# Side-chain requirements for a minibinder against a HEAT repeat protein

A binder at this site has to reconcile two kinds of chemistry: tryptophans and leucines that offer nonpolar contact, and acidic and basic side chains that are costly to strip of water. The target was a HEAT repeat domain-containing protein from Actinomycetes.

Target sequence: MSTSTPPSDDELWQAFVEAEREAIRRQADFHNTARDRPGILRAALAAGAGPWQRRAALDLLAARSDDVPALLEELVDLSLSHGWALAARRAIAGLPKDDLVPLLEPLVLEHLDTADDDEYLRLAELLVHVEAWDLLGRLVARAPVTDDPDTREAADDLTESYSPMWRAEPD

The binder was a 63-residue minibinder that met the target mainly through its second helix.

Starting sequence: NEAAIRYMLSELDEKLSKFIAAAIKRRANGGARGRESRQLRWEVRDAFDEFLTALELFIEYLQ

Modelled complex:
Amino acid sequence: MSTSTPPSDDELWQAFVEAEREAIRRQADFHNTARDRPGILRAALAAGAGPWQRRAALDLLAARSDDVPALLEELVDLSLSHGWALAARRAIAGLPKDDLVPLLEPLVLEHLDTADDDEYLRLAELLVHVEAWDLLGRLVARAPVTDDPDTREAADDLTESYSPMWRAEPD
Amino acid sequence: NEAAIRYMLSELDEKLSKFIAAAIKRRANGGARGRESRQLRWEVRDAFDEFLTALELFIEYLQ
């Protein structure tokens, strides 16, 4: 029989806490030492990098907004994807609204030109999440190229739910 | 590591159950319109997204 005793609950907890602290140390080393953080993060977010690389990059971007502007196009693309939309939105939301909205606007409008009903709804969800109310109003006013009844119903519902939040009527 | 695999399988089961519950709820409320219909659809999509992420991570962990 081995001389080892099973760890106590406290020992299991402390081991987990120490792993968390070690992960922070390594994240800090990357942040402070890497010569091209945006380039590394962009590669980690790319389709071929795999989900563990992508998750690590999204977690870092959610924890620190420093590199969010440089990766915003990639984050918006992921916010329209199955699987990663929630993590991407969380990372985008780390950038303060006044810094974020001017950067988001061209990307959102570009995606609206070709959005299907799922992408339209995901764009709306992103704009609600970051409270970009003026831009949400513009999204609702610019129906997607699709003539899908579900998308039209979603636009009507977004108007009913959120129109008090975007610009008041001009007169 | 077998312990990590079992933990991740348990996580997958939980997320799959959450997605199934959301899908059943949406089907049971098929007459819903407007805000209620949107919220039901968002719940299904969010739960499915979480399940897919966990599944993708698990599959690569096995490799």
């Amino acid at each position: 029989m081995s001389t080892s005793t099973p760890p106590s609950d406290d020992e299991l907890w402390q081991a987990f806490v120490e792993a968390e602290r070690e992960a922070i140390r390594r994240q800090a080393d990357f942040h402070n030492t890497a010569r091209d953080r945006p380039g590394i993060l962009r590669a980690a977010l790319a389709a071929g990098a795999g989900p563990w690389q992508r998750r690590a990059a999204l977690d870092l971007l959610a924890a620190r907004s420093d590199d969010v502007p440089a990766l915003l196009e990639e984050l918006v693309d992921l916010s329209l994807s199955h699987g990663w939309a929630l993590a991407a939105r969380r990372a985008i939301a780390g950038l303060p609204k006044d810094d974020l909205v001017p950067l988001l606007e061209p990307l959102v409008l570009e995606h609206l030109d070709t959005a299907d009903d799922d992408e339209y709804l995901r764009l709306a969800e992103l704009l609600v999440h970051v409270e970009a109310w003026d831009l949400l109003g513009r999204l609702v006013a610019r129906a997607p190229v699709t003539d899908d009844p579900d998308t039209r119903e979603a636009a009507d519902d977004l108007t009913e739910s959120y129109s008090p939040m975007w610009r008041a009527e001009p007169d | 590591n077998e312990a990590a695999i079992r933990y991740m399988l348990s996580e997958l089961d939980e997320k799959l159950s959450k997605f199934i519950a959301a899908a059943i709820k949406r089907r049971a409320n098929g007459g819903a319109r407007g805000r209620e219909s949107r919220q039901l659809r968002w719940e299904v999509r969010d739960a499915f997204d979480e399940f897919l992420t966990a599944l993708e991570l698990f599959i690569e962990y096995l490799q």

All structures and binding effects described here were computed, and none was measured. Each candidate was built on the best design so far, called the reference, and compared with it.

## The target's G83–W84 loop

The first candidate carried T53S, where the binder's threonine had hydrogen-bonded to the backbone of target G83 and rested against W84. The substitution was predicted to be helpful and entered the reference. Serine kept both contacts, while binder L57 reached target W84 and binder D46 lost touch with target L86. Removing the methyl group may have let the helix settle closer to W84.

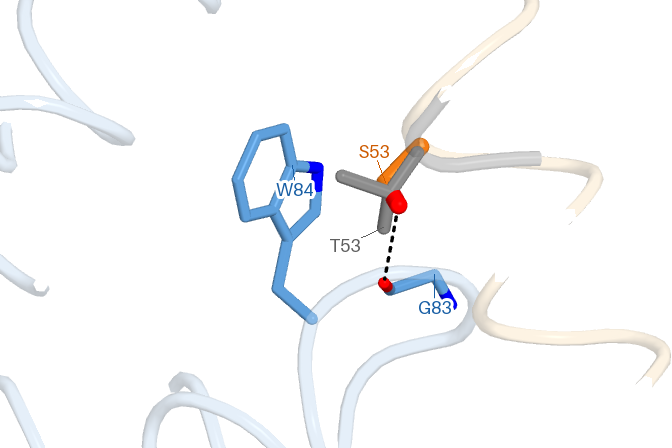
T53S beside target G83 and W84, with the old side chain in gray, the new one in orange and target residues in blue. These views use one predicted model apiece and draw its polar contacts as dashes; the text follows the consensus of the predictions, so the two can differ.

## Around target E125

W42M replaced a binder tryptophan that had hydrogen-bonded to target E125 and lain against E125 and V128. It was predicted to be harmless but brought no gain, so the reference stood. Methionine kept only the packing against E125, suggesting that the hydrogen bond was dispensable.

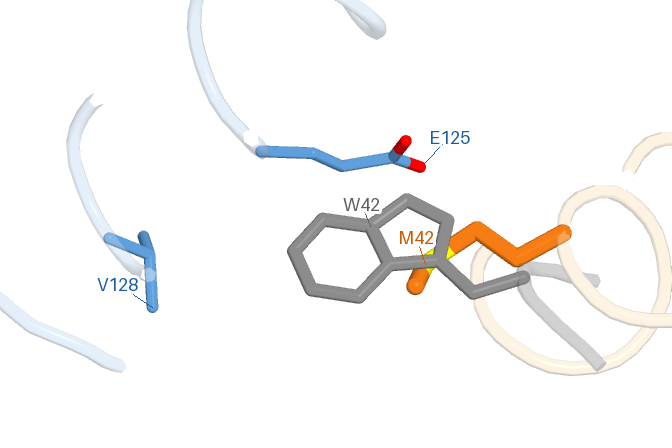
W42M with target E125 and V128.

W42R+D46Q changed the same tryptophan along with binder D46, which had formed a salt bridge with target R89 while sitting near the like-charged E125. The pair was predicted to destabilize the complex severely. No reliable bound arrangement emerged, so contacts could not apportion the blame.

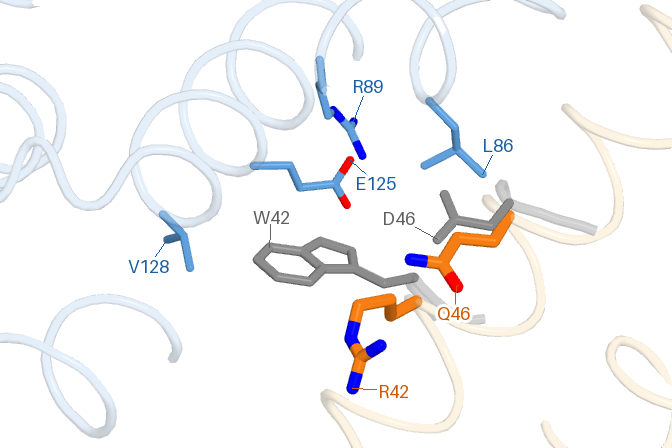
W42R+D46Q with target L86, R89, E125 and V128.

The next candidate carried W42R alone, again removing the ring that had covered target E125 and V128. It came out behind in the prediction, though less so than the pair. Arginine formed a salt bridge with E125, and binder D46 lost its bridge to target R89. Methionine had cost that same bridge without penalty, so the likelier cause was placing a charge where nonpolar contact was preferred.

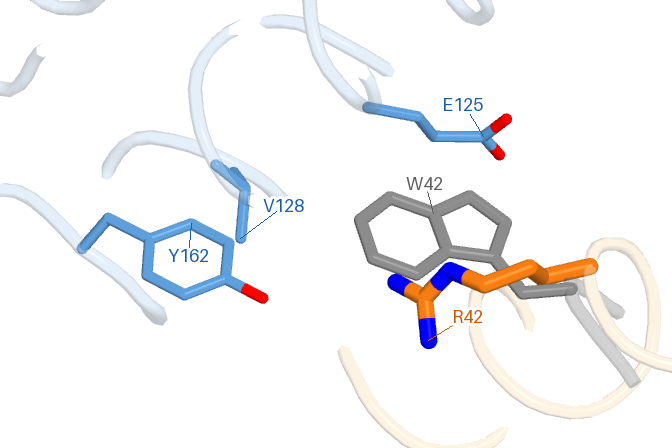
W42R with target E125, V128 and Y162.

## The target helix bearing D157

R38K exchanged a binder arginine that had lain along target D157 and L158, forming a salt bridge with the aspartate. This was predicted to weaken binding. Lysine touched target L158 and Y162 but made no bridge, perhaps leaving its charge poorly compensated.

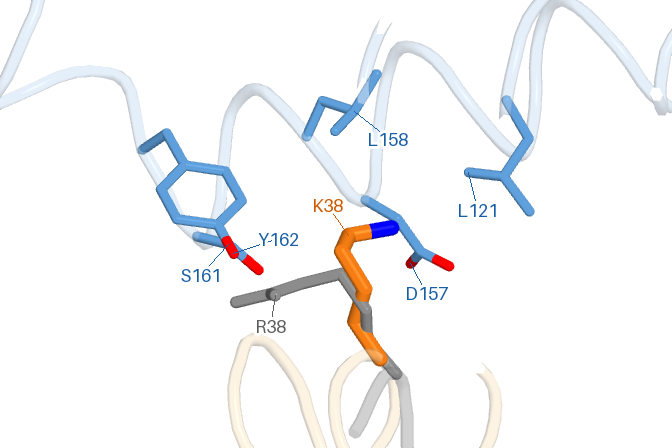
R38K among target D157, L158, S161 and Y162.

## Target G83 and the patch around W52

D49Q altered a binder aspartate that had nestled against target G83, hydrogen-bonded to its backbone and paired with target R122. The candidate fell far behind in the prediction. Its placement on the target was too uncertain to interpret, although a longer, neutral side chain plausibly fitted the loop poorly.

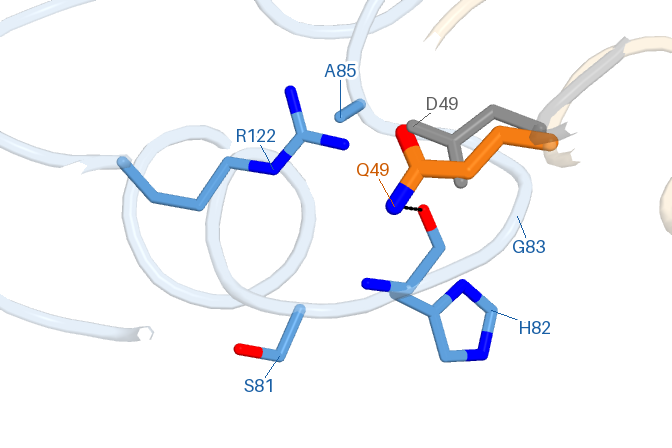
D49Q with target H82, G83, A85 and R122.

In G34N+E60N, the binder's loop glycine had only grazed target E153 and D157, while its glutamate had leaned on target P51 and W52. The pair was predicted to be neutral and was not kept. N34 found no lasting partner, and binder R38 lost its packing against target D157 and L158. N60 retained both contacts, which apparently did not require a negative charge.

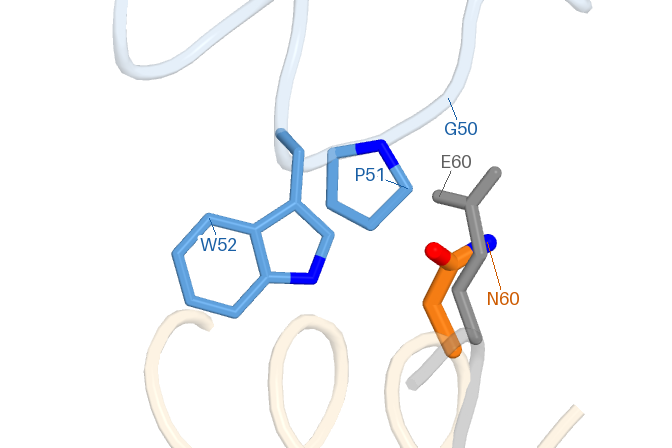
E60N with target G50, P51 and W52.

Binder L57 had fitted among target P51, W52, R55 and W84, with a backbone hydrogen bond to W52. Its substitution, L57T, was predicted to be very harmful. Threonine preserved the hydrogen bond but touched only W52, and was probably too small and polar for this patch.

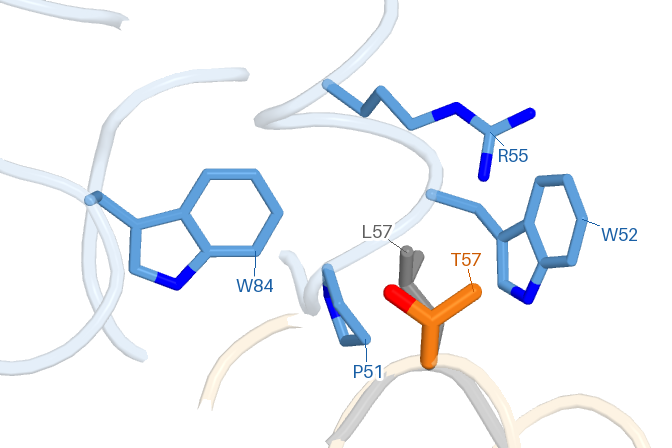
L57T among target P51, W52, R55 and W84.

L57V put valine in place of the same leucine, amid the same target residues. The prediction placed it behind the reference, by less than threonine. Valine held P51, W52 and R55 but missed W84. Since valine and threonine have similar shapes, the series suggested that both nonpolar character and reach mattered.

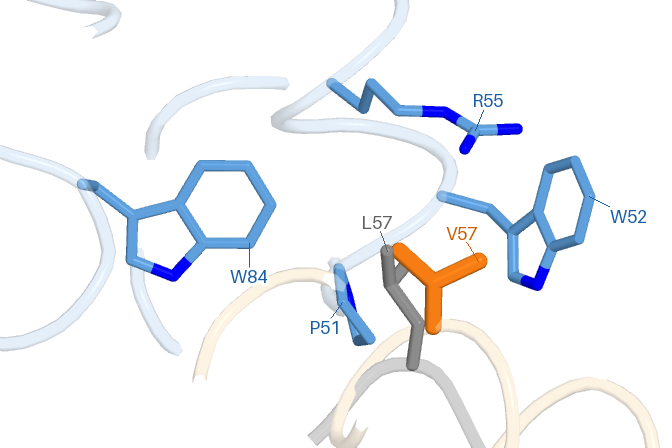
L57V among target P51, W52, R55 and W84.

S53M replaced the binder serine that had bonded to the target's G83 backbone and touched W84. It came out level in the prediction, and serine stayed. Methionine contacted W84 without the hydrogen bond, and binder L57 lost W84, so one nonpolar contact may have stood in for another.

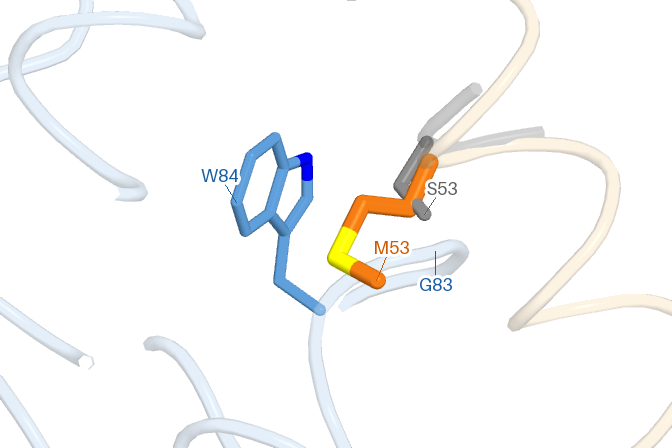
S53M beside target G83 and W84.

## The surface around target L158

R38L removed the binder arginine's salt bridge to target D157, at a position also touching L158. It was predicted to strengthen binding greatly, and joined T53S in the reference. Leucine lay against both residues, binder S37 and the G34 backbone gained hydrogen bonds to D157, and binder W42 reached L158. Unlike lysine, leucine probably covered this surface without burying a charge, while its neighbors satisfied the aspartate.

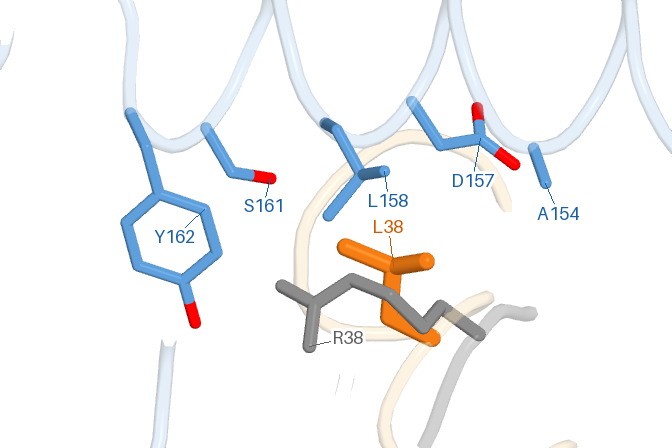
R38L among target A154, D157, L158 and Y162.

W42F shrank the binder ring that now spanned target E125, V128 and L158. Predicted binding was essentially unchanged, and tryptophan remained. Phenylalanine touched only E125, which binder R45 also came to contact. As with methionine, a smaller nonpolar group seemed sufficient.

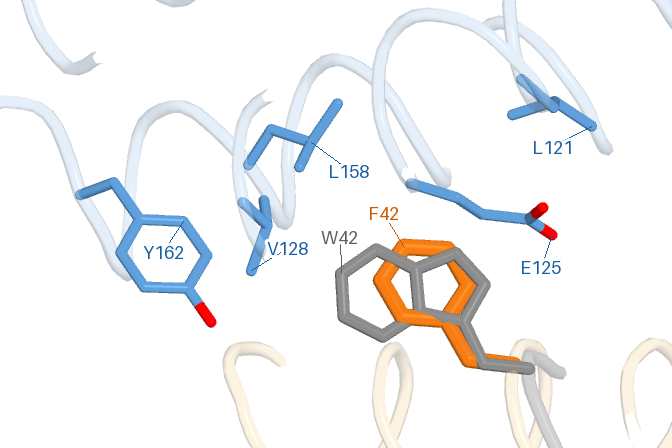
W42F with target E125, V128 and L158.

## From the target's H82–W84 loop to R122

G34N+S53M changed the binder glycine whose backbone now bonded to target D157, and the serine resting on target W84. Together they were predicted to be harmful. M53 kept W84, but N34 merely brushed target S161. Binder positions 34, 37 and 38 all lost D157, and L57 lost W84. Both substitutions had appeared in neutral candidates earlier, so the network formed around L38 may have made glycine more valuable, though neither was isolated here.

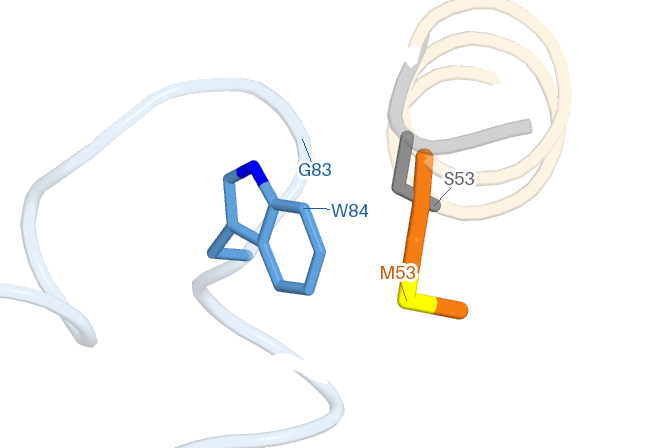
S53M with target G83 and W84.

R45Y+D49H replaced two charged binder residues. R45 had paired with target D118 while lying against the like-charged R122, and D49 had engaged target G83 and R122. The combination was predicted to destabilize the complex. Y45 stayed against R122, and H49 touched H82 and G83 and kept the backbone hydrogen bond. Both original salt bridges vanished, however, and binder L52 left the target loop. New bridges elsewhere apparently did not compensate.

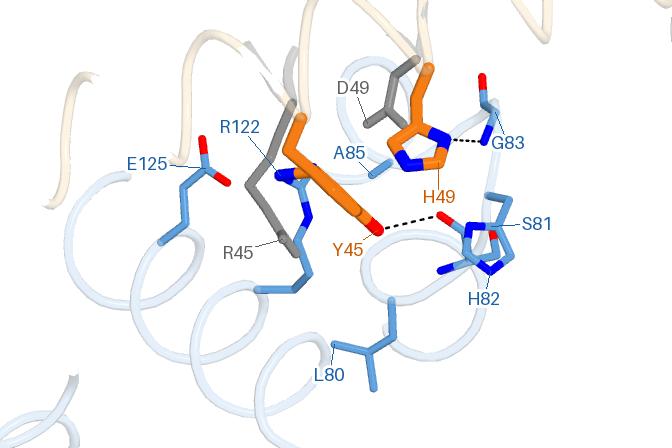
R45Y+D49H with target H82, G83, R122 and E125.

I24E+F48E put a glutamate in each binder helix, at positions that had made no persistent target contact. The candidate came out ahead in the prediction and became the reference. E24 remained off the target, and E48 only skimmed H82. Binder R26 gained a salt bridge to target D150, and binder D49 gained contact with A85, including a hydrogen bond to its backbone. The benefit was possibly indirect and could not be assigned to either substitution.

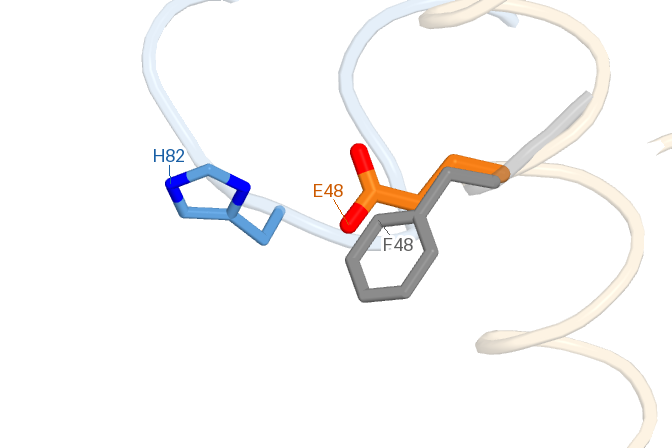
F48E beside target H82.

R45S shortened the binder arginine that had bridged to target D118 and pressed against R122. It was predicted to be harmless, without enough benefit to be kept. Serine hydrogen-bonded to target E125, while binder E48 bonded to target H82 and paired with R122. These gains and the relief of charge repulsion may have offset the lost bridge.

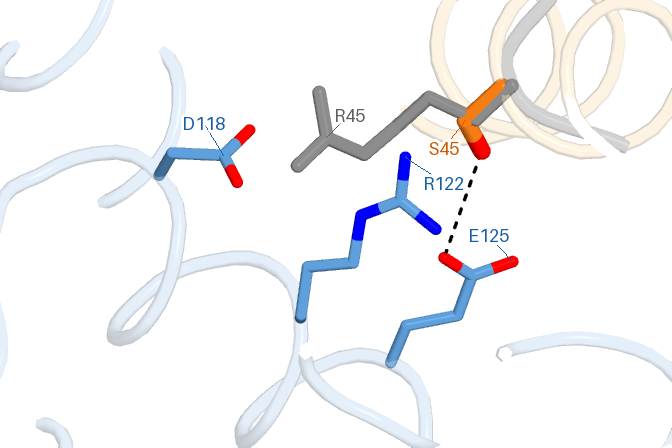
R45S with target D118, R122 and E125.

## The interface as a whole

The best design carried I24E+R38L+F48E+T53S. It came out far ahead of the start in the prediction, with a confidently modelled interface.

Final sequence: NEAAIRYMLSELDEKLSKFIAAAEKRRANGGARGRESLQLRWEVRDAEDEFLSALELFIEYLQ

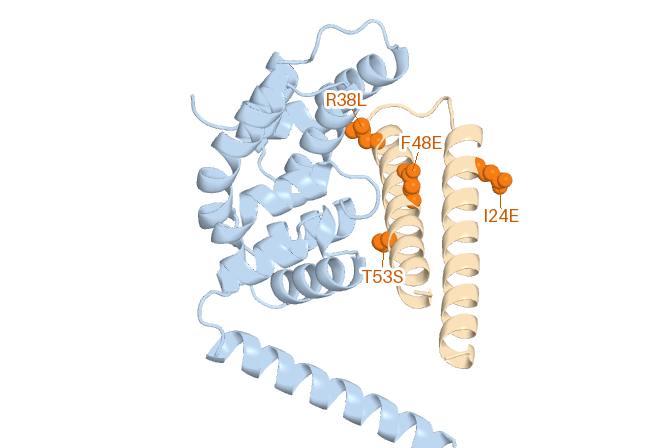
The final complex, with the target in pale blue, the binder in pale orange and the side chains of I24E+R38L+F48E+T53S as orange spheres.

The predictions favored a leucine near each end of the binder's second helix: L38 against target D157 and L158, and L57 among target P51, W52, R55 and W84. Between them, they favored keeping binder D49, which in the final model hydrogen-bonded to the target backbone at G83, A85 and L86. Binder position 42 accepted tryptophan, phenylalanine or methionine, serine was preferred to threonine at 53, and glutamates at 24 and 48 were favored as a pair. Positions 45 and 60 appeared more tolerant.

The predictions disfavored shorter or polar side chains at binder position 57, positive charge at 38 or 42 despite nearby target acids, and glutamine at 49. With L38 in place, they also argued against R45Y+D49H and against G34N+S53M, which disrupted the hydrogen bonds around target D157.